# Mutating a nanobody against a Clostridium DUF6514 family protein

The target was a DUF6514 family protein from Clostridium, possibly a single domain of it: MLLNREVTTQYSHNSERKYIYRITEDLLDGIKEYGIEVIREDKSEGIITRCVREEVKHISSKKEWVFQILSILSRNEVSPIHLVDVIGEYMDSSSCLV

The starting nanobody, numbered sequentially along its chain, was: QVQLVESGGGLVQAGGSLRLSCAASGSTFGVEYVGWYRQAPGKQRELVATIFRGGDTMYADSVKGRFTISRDNAKNTVYLQMNSLKPEDTAVYYCRHALDNGYTPLYYWGQGTQVTVSS

Predicted complex (target, then binder):
């Protein structure tokens, strides 16, 4: 499984977007948990004009579940501005805690 | 500006099927994903299913295998096919469009359609 995925999309003739999707890991009460980081770099005329970053930690201890989420996000070029909304909805509904 | 109209709700016996529609009018440029939500009386609104711009889908565990979300881009309409309905599926169903205009997230909701499943 890839820990990082990069997607570059030509937005217009002289503009492009680069998305970086990364698996992150951390400890929650001694248990390894996985998260997702998304970065979007907007370029115009070869110069980065905007960079947006978002991260959600502690999505799940199930690595394969988080990789499935990462794959969906990257294939659909989900923006970091929506990351919390997308993850929060499914993290709450698919959590095995309680 | 996007306006969303849900339809297809109604009364159905347990084990039956319904298909909900969410028709969008106005510009859908920048739509990243569409979700169906439901809210039963006295409960919080919960996500049921999501379809992303690229066609990938995700489902709540409670409906997996019974509900299918799909989209017809030519009609600007998203569907929720609901099979093997249970009384627990009784709720008002809402669709939501999530848009990215490049700067801020935008969320548009429909007014909802009632689904009632009798035992």
């Amino acid at each position: 499984m890839l820990l990082n995925r990069e997607v570059t999309t030509q937005y217009s003739h002289n503009s492009e977007r680069k998305y970086i999707y990364r698996i992150t890991e951390d400890l929650l009460d001694g248990i390894k948990e996985y998260g997702i980081e998304v970065i979007r770099e907007d370029k115009s005329e070869g110069i980065i004009t905007r960079c947006v970053r978002e991260e959600v930690k502690h999505i799940s201890s199930k690595k394969e579940w988080v990789f499935q989420i990462l794959s969906i996000l990257s294939r659909n070029e989900v923006s970091p501005i929506h990351l919390v909304d997308v993850i929060g909805e499914y993290m709450d509904s698919s959590s095995c805690l309680v | 500006q996007v306006q969303l109209v849900e339809s297809g709700g109604g009364l159905v016996q347990a084990g039956g099927s319904l298909r909900l529609s969410c028709a969008a009018s106005g510009s859908t440029f920048g739509v990243e994903y569409v979700g169906w939500y439901r809210q039963a009386p006295g409960k919080q609104r919960e996500l049921v299913a999501t379809i992303f711009r690229g066609g990938d889908t995700m489902y709540a565990d409670s409906v997996k295998g019974r509900f299918t979300i799909s989209r017809d881009n030519a009609k600007n309409t998203v569907y929720l096919q609901m099979n093997s309905l249970k009384p627990e599926d009784t709720a008002v169903y809402y669709c939501r469009h999530a848009l990215d205009n490049g700067y801020t997230p935008l969320y548009y909701w429909g007014q909802g359609t009632q689904v009632t499943v009798s035992s």

All structures and mutation effects described here were computed, and none was measured in the laboratory.

Step 1. Y103→N, in CDR3, improved predicted binding. The tyrosine had rested against the target's R50, whereas the smaller asparagine only grazed target residues R40, R50, V52 and I81. No new bond accounted for the gain, so its cause was unclear. This variant became the working design.

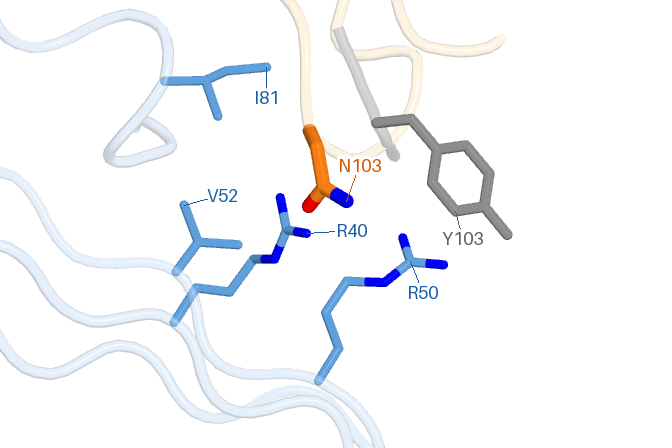
Y103→N is shown with the old side chain in gray, the new one in orange and target residues R40, R50, V52 and I81 in blue. Throughout, dashed lines are the polar contacts of just the one model drawn; a bond that most other predictions lack is treated as absent in the text.

Step 2. With E32→D in CDR1, predicted binding was reduced. Both acids lay against the target's H82, and the aspartate also hydrogen-bonded to it. Aspartate carries the same charge on a side chain one carbon shorter, so reach may have mattered more here than the extra bond. The working design kept E32.

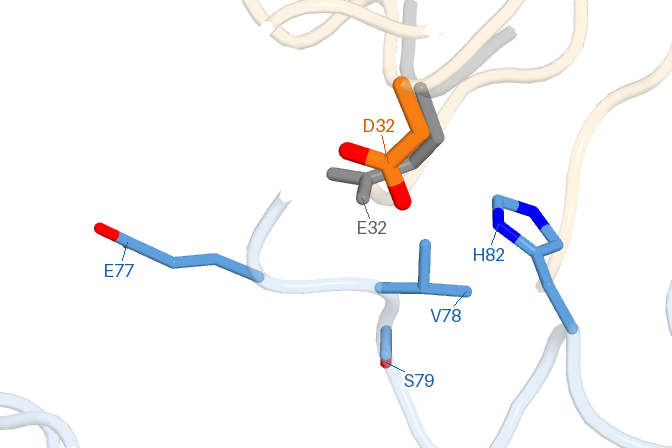
E32→D is shown beside target residues E77, V78, S79 and H82.

Step 3. T57→P/L99→A/G102→D, spanning CDR2 and CDR3, left predicted binding essentially unchanged. Position 57 had no lasting contact in either form, and position 99 bonded to the target's H82 through its backbone, which alanine could do as well as leucine. Position 102 traded a backbone hydrogen bond to target R40 for a salt bridge with target R50. Elsewhere, the nanobody's N103 gained a hydrogen bond to target R40, and its R53 lost a salt bridge with target E77. Gains and losses may have cancelled, and the mutations were not kept.

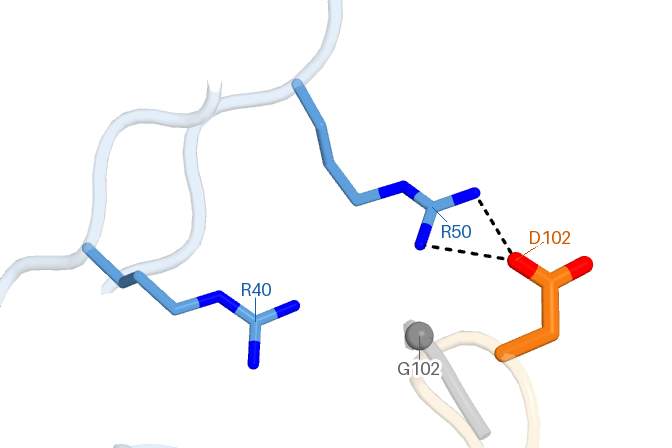
G102→D is shown with the target's R40 and R50.

Step 4. T104→R, in CDR3, made the nanobody less likely to bind, by the model. Threonine and arginine each only brushed the target's I81, so the contacts offered no explanation. One possibility was that added positive charge suited this loop poorly, since it ran past the target's R40 and R50. T104 stayed.

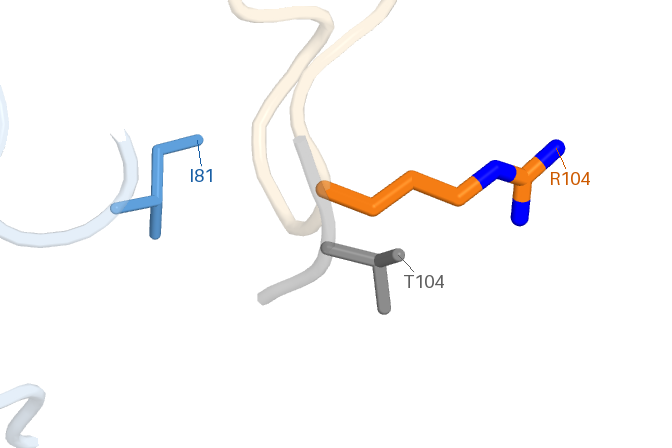
T104→R is shown next to the target's I81.

Step 5. Predicted binding was tested next for T28→I/N103→Y/T104→R, and it was reduced. Position 28, in CDR1, made no consistent contact before or after. The restored tyrosine leaned on target R50 again, and position 104 still only skimmed target I81. Both CDR3 residues had been disfavored individually in steps 1 and 4, which made them plausible causes, but the effect of I28 could not be separated. All three mutations were dropped.

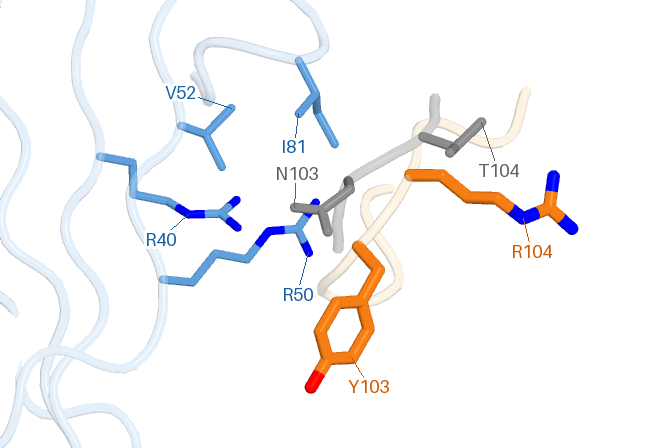
N103→Y and T104→R are shown with target residues R40, R50, V52 and I81.

Step 6. G30→N/Y33→R/N101→D improved predicted binding. In CDR1, Y33 had lain against the target's H82 and V86 and hydrogen-bonded to its D85. Arginine kept the V86 contact and formed a salt bridge with D85, a natural pairing for this acidic stretch of helix. Positions 30 and 101 had no persistent contacts in either form. The nanobody's Y107 also gained a hydrogen bond to target H82, while its R53 lost the salt bridge with target E77. The new charge pair was a plausible contributor, though this step alone could not assign credit. All three mutations entered the working design.

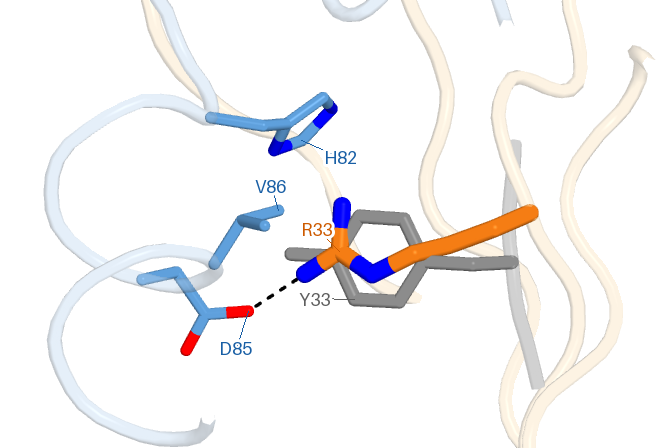
Y33→R is shown with the target's H82, D85 and V86.

Step 7. After N30→D in CDR1, predicted binding was about the same. Neither residue held a stable contact with the target, so the added negative charge apparently found no partner. The nanobody's N103 lost its packing against target R50 at no evident cost. N30 was retained.

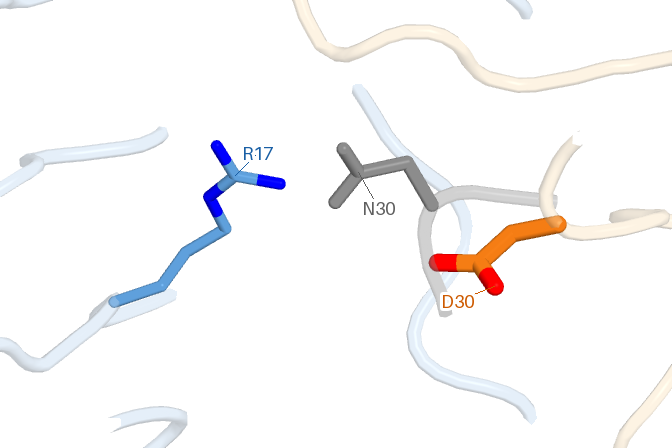
N30→D is shown with the target's R17.

Step 8. R33→Y/N103→Y/T104→R greatly reduced predicted binding. Position 33 exchanged its salt bridge with target D85 for a hydrogen bond and regained contact with target H82. Positions 103 and 104 touched the same residues as before. New packing by the nanobody's Y37 and M58 came alongside three losses: E32 against target V78, R53 to the backbone of target E77, and Y107 to target H82. Removing a positive charge near target acids while adding one near target arginines may have compounded the damage. The variant was discarded.

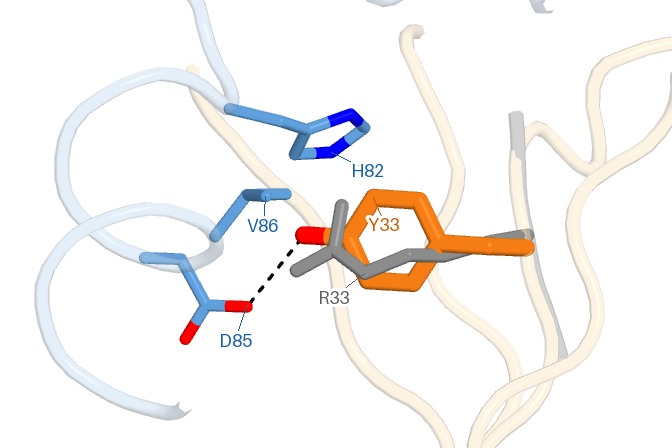
R33→Y is shown beside target residues H82, D85 and V86.

Step 9. T28→I on its own made the nanobody far more likely to bind, by the model. Neither side chain at this CDR1 position engaged the target steadily. The nanobody's Y107 gained a hydrogen bond to target D85, but its R33 and R96 lost their salt bridges with that residue, and its P105 came away from target I81. These changes did not explain so large a gain, although an indirect effect on loop shape was possible. I28 joined the working design. It had been rejected with its companions in step 5, which showed how a combination can hide a useful mutation.

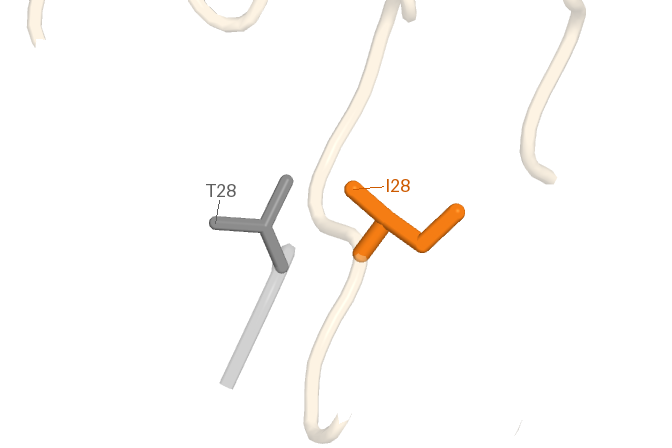
T28→I is shown with no target residue near enough to be drawn.

Step 10. G54→S, in CDR2, sharply reduced predicted binding. Glycine had hydrogen-bonded to the target's N76 through its backbone, and serine made a bond of its own to the same residue. Next door, however, the nanobody's R53 lost its hydrogen bonds to target Y19 and the E77 backbone, along with its packing on E77. The return of both salt bridges to target D85 did not compensate. Glycine permits backbone shapes that other residues resist, and the loop may have needed one to position R53. G54 was kept.

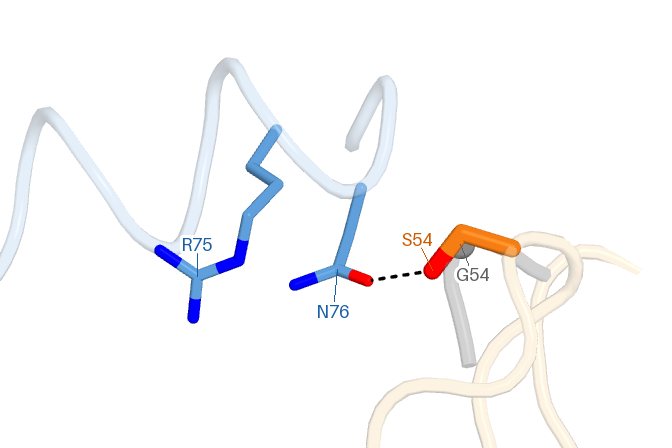
G54→S is shown with the target's R75 and N76.

Step 11. With R53→W in CDR2, the model found binding much less likely. Despite lying near the like charge of target R17, the arginine had hydrogen-bonded to target Y19 and the E77 backbone. Tryptophan still rested on E77 but bonded to the backbone of target N76 instead. The nanobody's G54 and D56 both lost backbone bonds to N76, suggesting that the bulky ring disturbed the loop's polar network. A few contacts gained elsewhere did not offset this, and R53 remained.

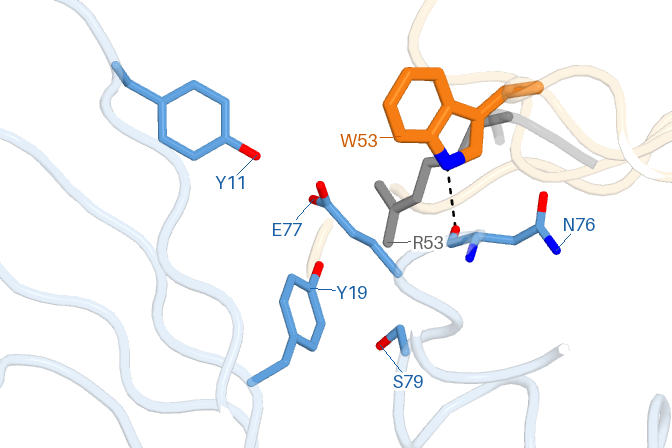
R53→W is shown among target residues Y11, Y19, N76, E77 and S79.

Step 12. F52→N, also in CDR2, greatly reduced predicted binding. The phenylalanine had sat against the target's N76, V78 and V86, and without it the model could not place the nanobody reliably. A small polar amide probably could not replace an aromatic ring covering two valines. The working design kept F52.

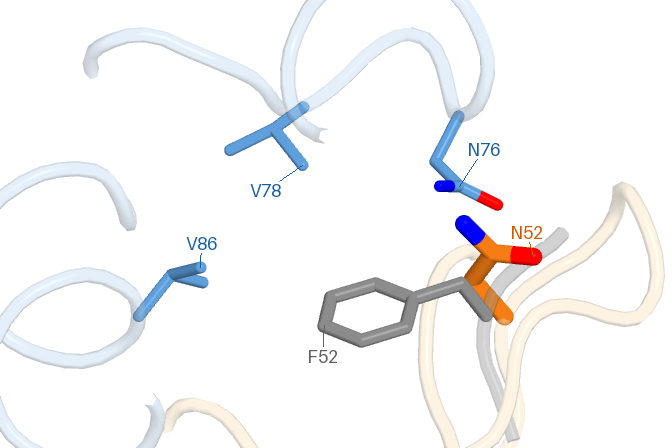
F52→N is shown laid onto the earlier design's pose, with target residues N76, V78 and V86.

Step 13. The single reversion R33→Y left the nanobody far less likely to bind, by the model. In the working design, arginine lay against target V86 and by now formed its salt bridge with target E89. Tyrosine contacted the target's H82 and V86 and hydrogen-bonded to its D85, but offered no charge. Some contacts were gained elsewhere, while the nanobody's E32 lost target V78 and its R53 lost the bond to target Y19. This step isolated position 33 and supported the inference that a positive side chain suited the acidic helix. R33 stayed.

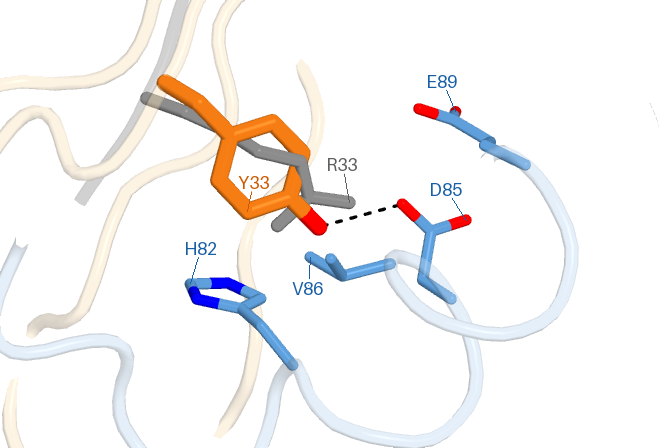
R33→Y is shown with the target's H82, D85, V86 and E89.

Step 14. E32→D/R33→Y/G54→Q reduced predicted binding, and the nanobody shifted on the target. D32 held on to target H82 but lacked the glutamate's contacts with target V78 and the S79 backbone, consistent with its shorter reach. Y33 gave up the salt bridge with target E89. Q54 kept the backbone bond to target N76 and added packing there, yet the nanobody's R53 lost its hold on target Y19 and E77, as it had with serine at 54. No single mutation could be blamed, and none was carried forward.

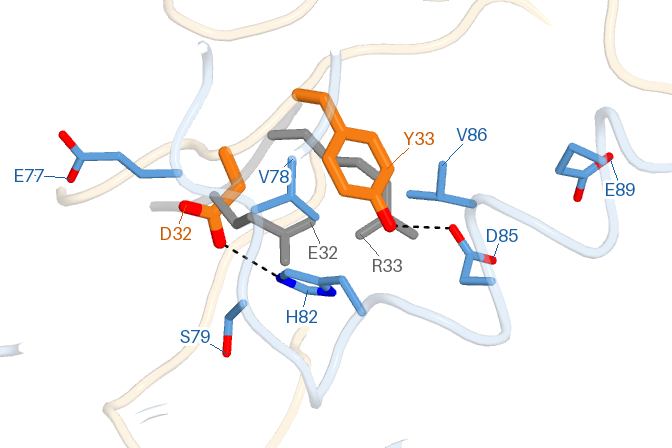
R33→Y and E32→D are shown with target residues including V78, S79, H82, D85 and E89.

Step 15. Following N103→Y, predicted binding was effectively unchanged. A hydrogen bond to target R50 gave way to packing against target R50 and V52. The nanobody's D101 gained a salt bridge with R50, and its A98 lost contact with target H82. The preference for asparagine in step 1 therefore seemed to depend on the surrounding sequence. N103 was left in place.

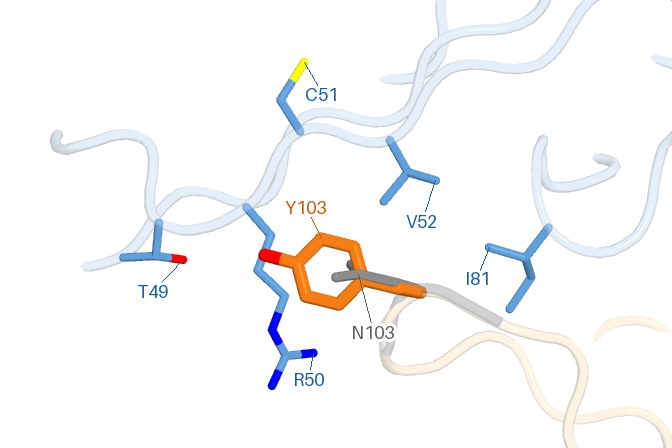
N103→Y is shown beside target residues T49, R50, C51, V52 and I81.

Step 16. F52→N/D101→P/N103→R strongly reduced predicted binding. Beforehand, F52 had covered target N76, V78 and V86, D101 had lightly touched target R40 and I81, and N103 had hydrogen-bonded to target R50. The variant gave no trustworthy complex from which to read new contacts. F52→N alone had done the same in step 12, so little could be concluded about the two CDR3 mutations. All three were rejected.

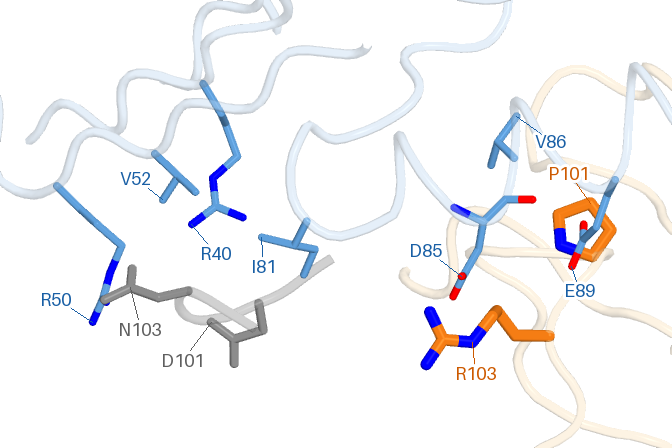
D101→P and N103→R are shown laid onto the earlier design's pose, with target residues including R40, R50, V52 and I81.

The best design overall came from step 9 and carried T28→I/G30→N/Y33→R/N101→D/Y103→N. Its interface was modelled with confidence, and its predicted binding was greatly improved over the start.

Its sequence was: QVQLVESGGGLVQAGGSLRLSCAASGSIFNVERVGWYRQAPGKQRELVATIFRGGDTMYADSVKGRFTISRDNAKNTVYLQMNSLKPEDTAVYYCRHALDDGNTPLYYWGQGTQVTVSS

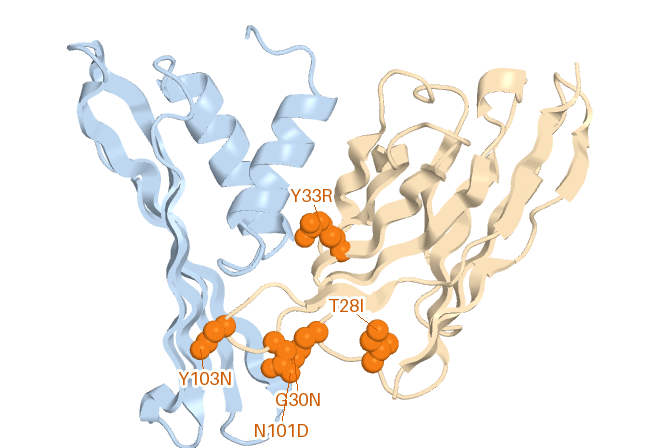
The whole final complex is shown with the target in pale blue, the nanobody in pale orange and the side chains that differ from the start as orange spheres.

Against this target, the predictions favored a CDR2 with aromatic F52 over the target's V78 and V86, R53 reaching its Y19 and E77, and glycine at 54 beside its N76. In CDR1 they favored the longer acid, glutamate, at 32 near target S79 and H82, and arginine at 33 facing target D85 and E89. Isoleucine at 28 was strongly preferred for reasons the contacts did not reveal. The final interface also used the nanobody's D56, R96 and D100 in salt bridges and its Y107 in hydrogen bonds, though none of these was mutated.

Position 30 accepted asparagine or aspartate, and position 103 eventually accepted asparagine or tyrosine. The predictions argued against a small polar residue at 52, a bulky ring at 53, a side chain at 54, a shorter acid at 32, tyrosine at 33 and arginine at 104. Overall, they favored a binder that covered the target's two valines, preserved the hydrogen bonds around its N76 and E77, and met its charged patches with opposite charges.